Substitutions in an antibody Fv directed at a MoaD/ThiS family protein

Target, a MoaD/ThiS family protein from Eubacteriales: MALIRFLAPFNKITKVDSLQLDVKSIREMAGELVNIFGKEMDVILNKEGELSPGIVILVNRRNAHTLKGADTVLQEDSEVIIVPYIYGG

Starting Fv: VH: QVQLVQSGSELKKPGASVKVSCKASGYTLDNDIINWVRQAPGQGLEWMGWINIDVGFPTYAQGFTGRFVFSLDTSVSTAYLQISSLKAEDTAVYYCARDDDGDGEDDYDPQYMDVWGQGTTVTVSS VL: DIQMTQSPSTLSASVGDRVTITCRASQSIYSRLAWYQQKPGKAPKLLIYKASNLESGVPSRFSGSGSGTEFTLTISSLQPDDFATYYCQQFRMLPDTFGQGTKLEIK

Predicted starting complex, target first:
Amino acid sequence: MALIRFLAPFNKITKVDSLQLDVKSIREMAGELVNIFGKEMDVILNKEGELSPGIVILVNRRNAHTLKGADTVLQEDSEVIIVPYIYGG
Amino acid sequence: QVQLVQSGSELKKPGASVKVSCKASGYTLDNDIINWVRQAPGQGLEWMGWINIDVGFPTYAQGFTGRFVFSLDTSVSTAYLQISSLKAEDTAVYYCARDDDGDGEDDYDPQYMDVWGQGTTVTVSS
Amino acid sequence: DIQMTQSPSTLSASVGDRVTITCRASQSIYSRLAWYQQKPGKAPKLLIYKASNLESGVPSRFSGSGSGTEFTLTISSLQPDDFATYYCQQFRMLPDTFGQGTKLEIK
Repeated sequence: MALIRFLAPFNKITKVDSLQLDVKSIREMAGELVNIFGKEMDVILNKEGELSPGIVILVNRRNAHTLKGADTVLQEDSEVIIVPYIYGG
Repeated sequence: QVQLVQSGSELKKPGASVKVSCKASGYTLDNDIINWVRQAPGQGLEWMGWINIDVGFPTYAQGFTGRFVFSLDTSVSTAYLQISSLKAEDTAVYYCARDDDGDGEDDYDPQYMDVWGQGTTVTVSS
Repeated sequence: DIQMTQSPSTLSASVGDRVTITCRASQSIYSRLAWYQQKPGKAPKLLIYKASNLESGVPSRFSGSGSGTEFTLTISSLQPDDFATYYCQQFRMLPDTFGQGTKLEIK
């Protein structure tokens, strides 16, 4: 199952730091997160069903926006990190 | 040819700061990951964390969340490690290493460190 | 965190020997494991990625196997250039922990 990790503030919504999901894409992951945690998690995709420009999602440490966005493929050993918009060092 | 070239060795006193540079040559930093790895004298490799080049997002291993700062200057294809308030136990060789870009078309291959810098020795002594 | 335990910590062997080094993960890392070789005063060098894939330019006497929690690095016929310290590293889950290393020595 893909390993999903939540950084603040998302870990305050989920009340967990990580979760394993059997999902095959970021789009599928986004849907499952809304199913599990409610509408507060619907910020991952925009109303066109594309990856929100204000959300940083790292798939195996690569920015999903530079991959295939919401259609980025997840494998059973994938690591996904959901990061607040613009982590400013 | 892809290389990571690190700045030269540093001799510092406790309480000082050091900034180690790691310059990419033979390619442009874009969607790469730069890892930082520490090796104290006679010890094994210790992963310190990484920075995602595209968004400038650093992640630190436990124990490196305080005095250690990863940063980038993409205009010169250079990653930096800054260590503040240096302590004697910071004496080590510090490596930068990029992960492989992957070989899959639609897959986002697992990270593994295919290119390493030559290392920068930081010595902290009174 | 995922703990990586290498065995043995030190291995003495002769040129021509077959050598096996093992790495055990505290939980499944699937095939998300790399092997590195490090010689004194030098940076580590990638040998094996994704548990079993030989990195370009690495001699074919090196091989990797395993999945899940147990992995092996094998050198089929040890050469003088192979005396070094070997590390495994997992990249399934942050932090990317290294094994403690295996020092391969002459005799």

The site centred on the target's N60–N63 loop, whose R61 and R62 faced acidic residues of the Fv. Around it lay strands bearing L3, L7, L58 and V83, a short helix at T66–K68, and a loop containing D77. Numbering is sequential along each chain, and binder residues are marked heavy-chain or light-chain. All structures were computed, and every effect on binding is a prediction drawn from them rather than a measurement.

Under heavy-chain V55Y with light-chain F91Y/R92M, the predicted interaction was strongly disfavoured relative to the starting design, the initial running best. Heavy-chain V55 had rested against target N63, while light-chain F91 grazed target R61 and light-chain R92 hydrogen-bonded to the target's M1 backbone. No reliable pose emerged, so crowding by the tyrosines could not be separated from loss of the arginine.

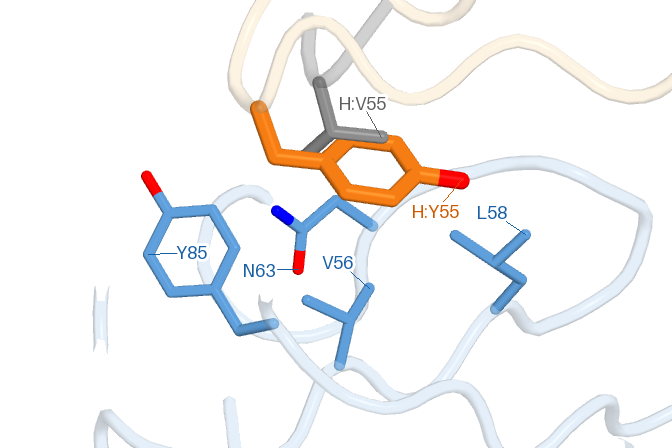
Heavy-chain V55Y near target V56, L58, N63 and Y85, with the old side chain gray, the new one orange and target residues blue. Here and below, any dashes link polar atoms that lie close in one sampled model; a bond that most other predictions lack is treated as absent in the text.

Light-chain M93E was expected to lower affinity. The methionine had lain against target L3, and the variant could not be placed with confidence. A carboxylate may be a poor partner for that leucine, especially near target E79, at least in this background.

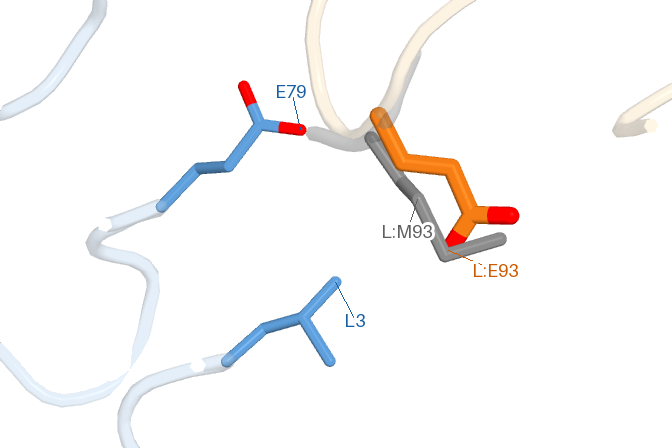
Light-chain M93E beside target L3 and E79.

The affinity of heavy-chain N52Q was estimated to be close to that of the running best. The longer amide lost the hydrogen bond to the target's R61 backbone, and heavy-chain N31 lost its bond to target T66. New contacts from heavy-chain D54 to target N63 and T66 may have compensated.

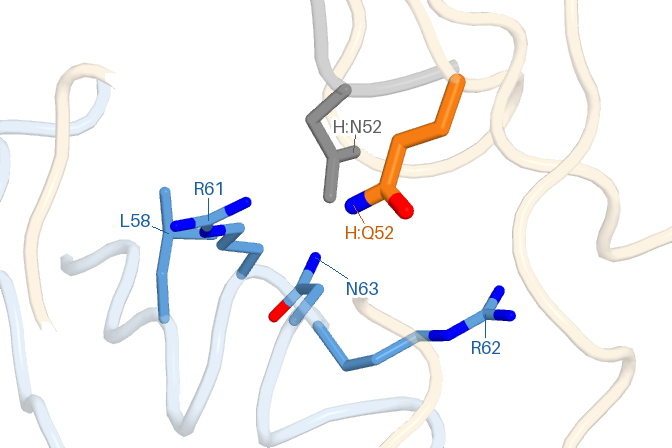
Heavy-chain N52Q among target L58, R61, R62 and N63.

Once light-chain M93F was made, the modelled interaction was undermined and the pose became uncertain. Hydrophobicity alone was evidently insufficient beside target L3, where a rigid ring may fit less easily than methionine.

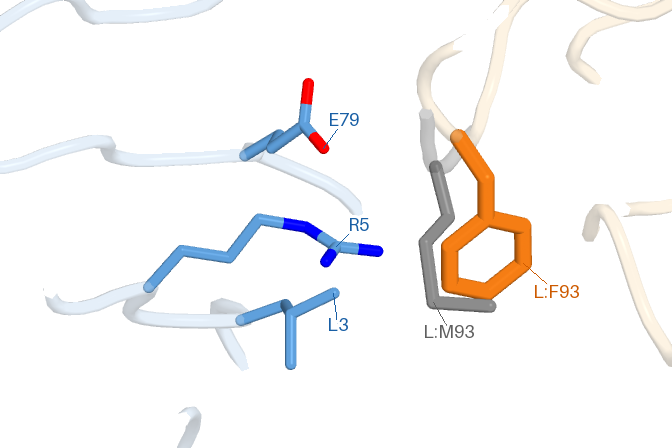
Light-chain M93F with target L3, R5 and E79.

According to the structural model, heavy-chain D106Q with light-chain R32T/D96E greatly decreased binding. Heavy-chain D106 had been peripheral, but light-chain R32 and D96 had formed salt bridges with target D77 and R61, respectively. Removing one charge and lengthening the other side chain plausibly disrupted both pairs, although no dependable pose was available to show it.

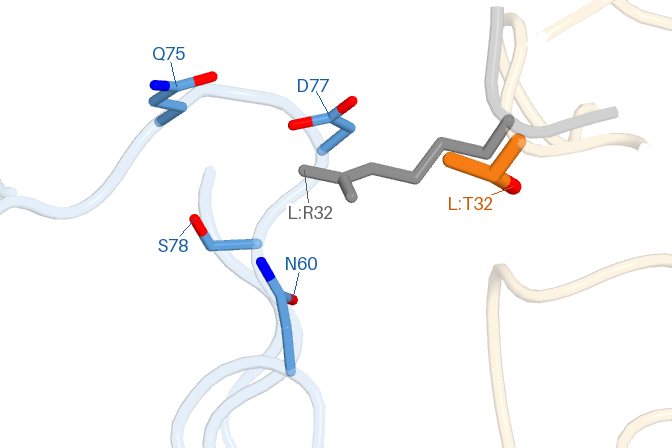
Light-chain R32T near target N60, Q75, D77 and S78.

The next variant carried heavy-chain G56R, which left predicted binding about the same. The glycine had only brushed target Y87, and the arginine found no lasting partner. Loss of the bond between heavy-chain N31 and target T66 had little apparent cost.

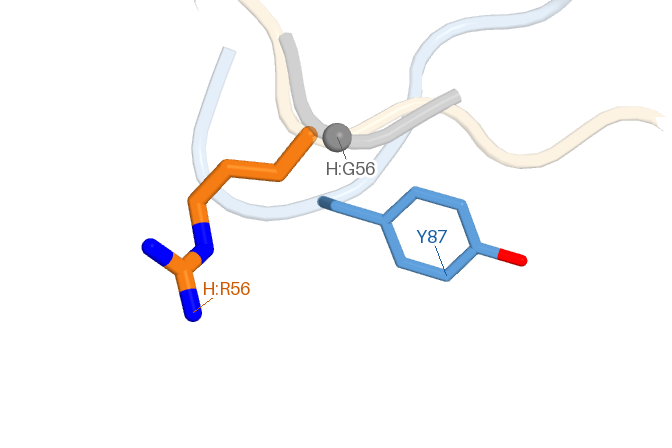
Heavy-chain G56R and target Y87.

Under heavy-chain Q111N, the computed interaction was essentially unaffected. The shorter amide still hydrogen-bonded to the target's N60 backbone and lay against target N60 and R61, although heavy-chain N31 lost its bonds to target R62 and T66.

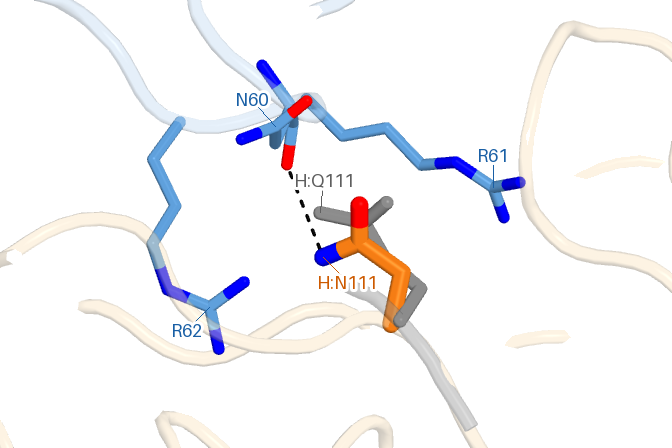
Heavy-chain Q111N beside target N60, R61 and R62.

Heavy-chain W50R was expected to lower affinity sharply, and it yielded no trustworthy pose. The tryptophan had covered target L58 and R61. Arginine probably both removed that broad hydrophobic surface and brought a positive charge against another.

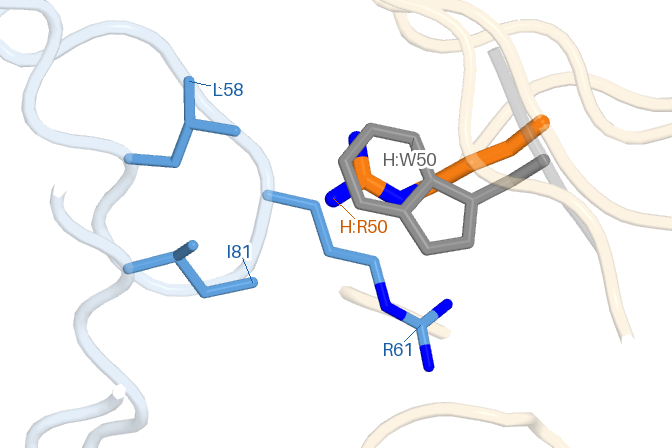
Heavy-chain W50R with target L58, R61 and I81.

The affinity of heavy-chain D100P with light-chain M93E/L94T was estimated to be higher, and this variant became the running best. Light-chain T94 gave up leucine's contact with target R61 but kept the backbone bonds to target R5 and E79 and added a side-chain bond to E79. Heavy-chain P100 retained the backbone bond to target R62, perhaps in a stiffer loop, and heavy-chain N35 gained a bond to target R61. Light-chain E93, unfavourable alone, here lay against target L3. No single substitution could be credited.

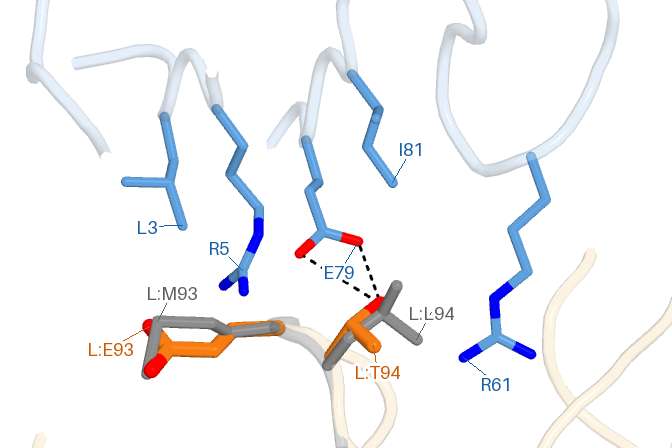
Light-chain L94T and M93E facing target L3, R5, R61, E79 and I81.

Once heavy-chain G56R/F57M/P110Y was introduced, the predicted interaction stayed near that of the running best. Heavy-chain M57 kept contact with target V83 but not L7, and the other new side chains contributed little. Heavy-chain D99 lost its salt bridge to target R62, perhaps offset by heavy-chain Y108 reaching target T72 and V73.

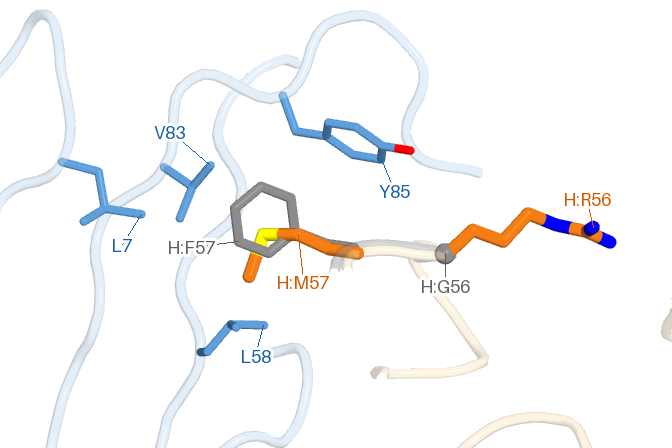
Heavy-chain F57M and G56R near target L7, L58, V83 and Y85.

According to the structural model, heavy-chain G56R/G102F/D109Y increased binding, and all three substitutions were carried forward. Heavy-chain D109 had scarcely reached target N60, whereas the tyrosine spread across target V59, N60, L67 and T72. Heavy-chain F102 also met target L67, and heavy-chain D99 switched its salt bridge from target R62 to R61. Since heavy-chain R56 remained marginal, burial of this largely nonpolar patch by the rings was the likelier explanation.

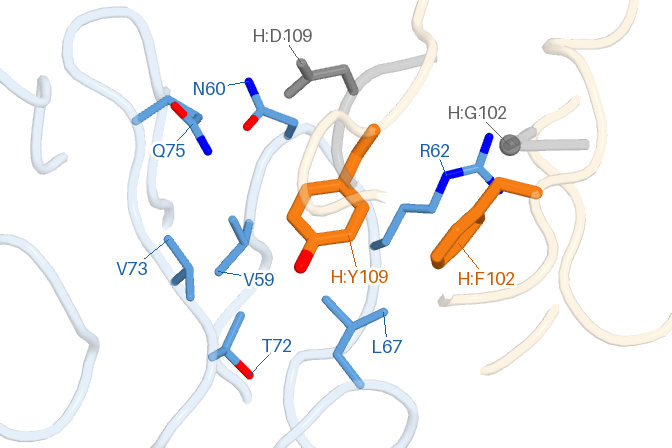
Heavy-chain D109Y and G102F with target V59, N60, R62, L67 and T72.

A further variant carried heavy-chain I33M/D54L/D107S, which was predicted to hurt binding. The methionine added contact with target R62 and the leucine with target T66, but the hydrogen bond from heavy-chain D54 to target N63 disappeared. So did the salt bridges from heavy-chain D107 to target K68 and from heavy-chain D99 to target R61. The added packing apparently did not repay these polar losses.

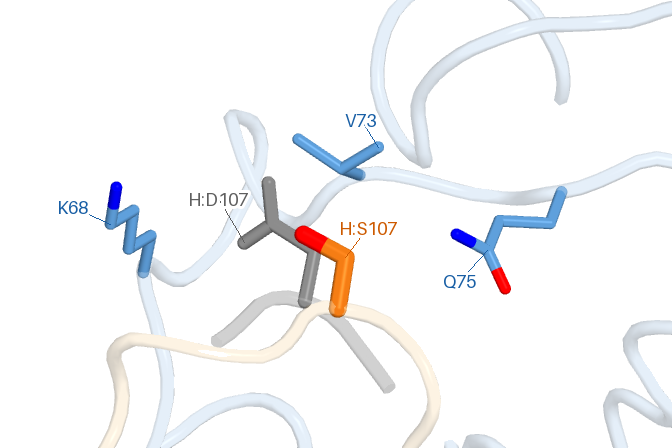
Heavy-chain D107S near target K68, V73 and Q75.

Under heavy-chain Y109S, the modelled interaction was disfavoured. Serine touched target N60 but could not reach V59, L67 or T72. The salt bridges of heavy-chain D99 and D107 and the backbone bond from heavy-chain P110 to target R62 also vanished. This single substitution suggested that the tyrosine both covered the patch and positioned the surrounding CDR-H3 loop.

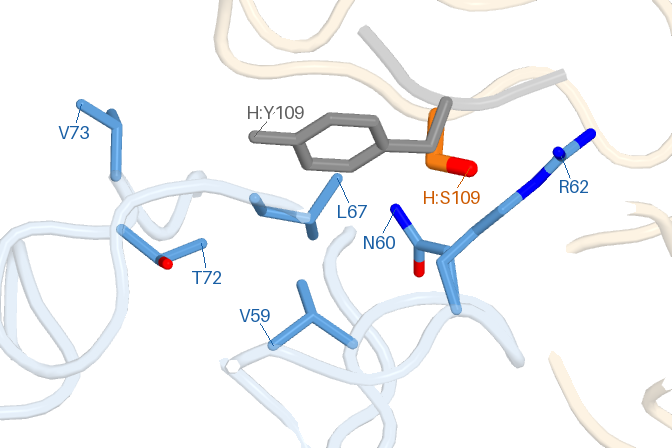
Heavy-chain Y109S with target V59, N60, R62, L67 and T72.

Heavy-chain F102Y/D107V with light-chain R32Y was expected to lower affinity substantially. It removed the charged partners of target K68 and D77 and added a hydroxyl to the ring beside target L67. The lost salt bridges were a plausible cause, but the pose was too uncertain to confirm this.

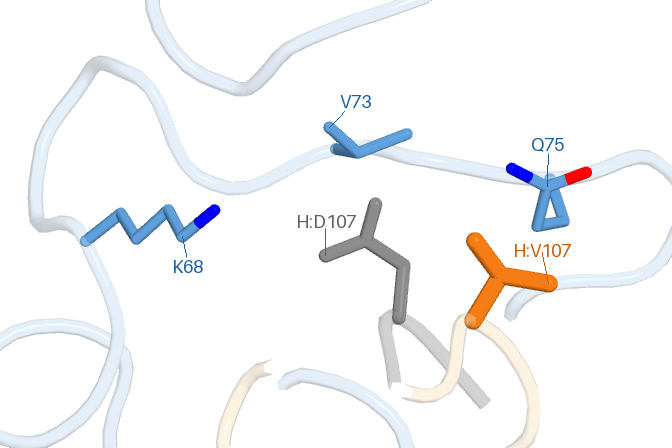
Heavy-chain D107V beside target K68, V73 and Q75.

The affinity of heavy-chain P58F with light-chain R32Y/E93Y was estimated to be lower than that of the running best. Light-chain Y32 hydrogen-bonded to target Q75 in place of the salt bridge to D77, and light-chain Y93 engaged target D77 instead of L3. Heavy-chain F58 only skimmed target Y87, while heavy-chain D107 lost target K68 and V73. Neutral hydrogen bonds seemed inadequate replacements for the charge pairs.

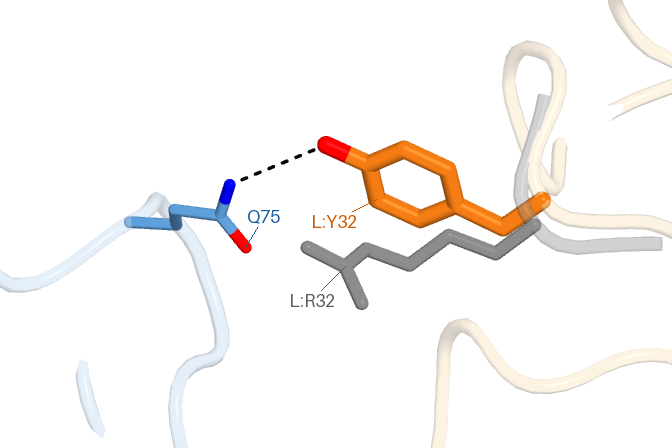
Light-chain R32Y and target Q75, with the old binder laid onto the new pose.

Once heavy-chain I33F/P110T/Q111M was made, the computed interaction weakened. The phenylalanine kept contact with target R61 and the threonine bonded to target R62, but methionine could not reproduce glutamine's hydrogen bond to target N60. Heavy-chain D99 shifted back to target R62, and heavy-chain D106 replaced D107 at target K68, suggesting a less favourable loop arrangement.

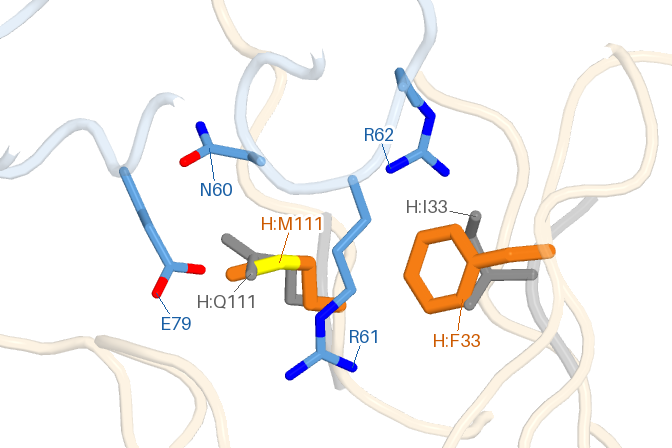
Heavy-chain Q111M and I33F near target N60, R61, R62 and E79.

According to the structural model, heavy-chain G104P increased binding, and it joined the running best. The glycine had made no persistent contact, and the proline only approached target K68, while heavy-chain I33 gained contact with target R62. These small changes hardly explained the result; proline may have steadied CDR-H3 in its bound shape.

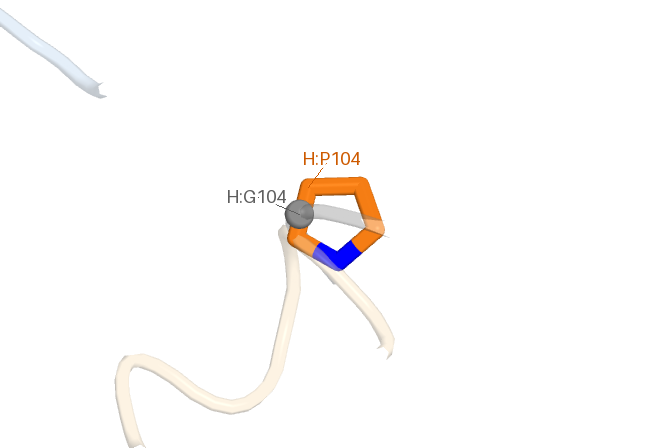
Heavy-chain G104P, with no target residue close enough to be drawn.

Another variant carried heavy-chain N31H/F57M/D101E, which made little difference to predicted binding and was not retained. Histidine lost the backbone bond to target R62, methionine again held target V83 without L7, and the glutamate, like the aspartate before it, had no stable partner.

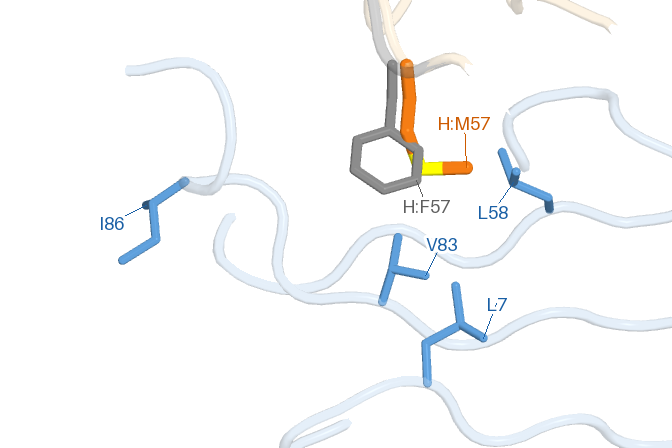
Heavy-chain F57M with target L7, L58, V83 and I86.

The best design overall combined heavy-chain G56R/D100P/G102F/G104P/D109Y with light-chain M93E/L94T. It was predicted to bind far better than the starting Fv, with moderate confidence in the modelled interface.

Final Fv: VH: QVQLVQSGSELKKPGASVKVSCKASGYTLDNDIINWVRQAPGQGLEWMGWINIDVRFPTYAQGFTGRFVFSLDTSVSTAYLQISSLKAEDTAVYYCARDPDFDPEDDYYPQYMDVWGQGTTVTVSS VL: DIQMTQSPSTLSASVGDRVTITCRASQSIYSRLAWYQQKPGKAPKLLIYKASNLESGVPSRFSGSGSGTEFTLTISSLQPDDFATYYCQQFRETPDTFGQGTKLEIK

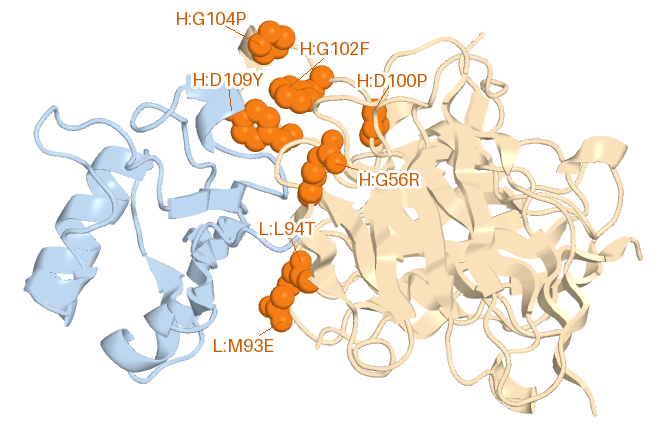
The final complex, with the target pale blue, the binder pale orange and side chains that differ from the start as orange spheres.

The predictions favoured a binder that surrounded target R61 with tryptophan at heavy-chain 50 and carboxylates at heavy-chain 99 and light-chain 96, while offering backbone hydrogen bonds to target R62. They favoured a large aromatic side chain at heavy-chain 109 over the target's V59/L67/T72 patch. The best design flanked this with phenylalanine at heavy-chain 102 and paired light-chain T94 with target E79, though neither was tested alone. Proline was preferred at heavy-chain 104 and accompanied a gain at heavy-chain 100, consistent with a benefit from a stiffer CDR-H3. At the rim, the models favoured keeping heavy-chain D107 opposite target K68, light-chain R32 opposite target D77, and an amide at heavy-chain 111 for target N60, on evidence mostly from combined substitutions. Heavy-chain 31, 52, 56 and 57 tolerated the changes tried. The predictions argued against arginine at heavy-chain 50, a small side chain at heavy-chain 109, a ring at light-chain 93, and trading salt bridges for neutral contacts.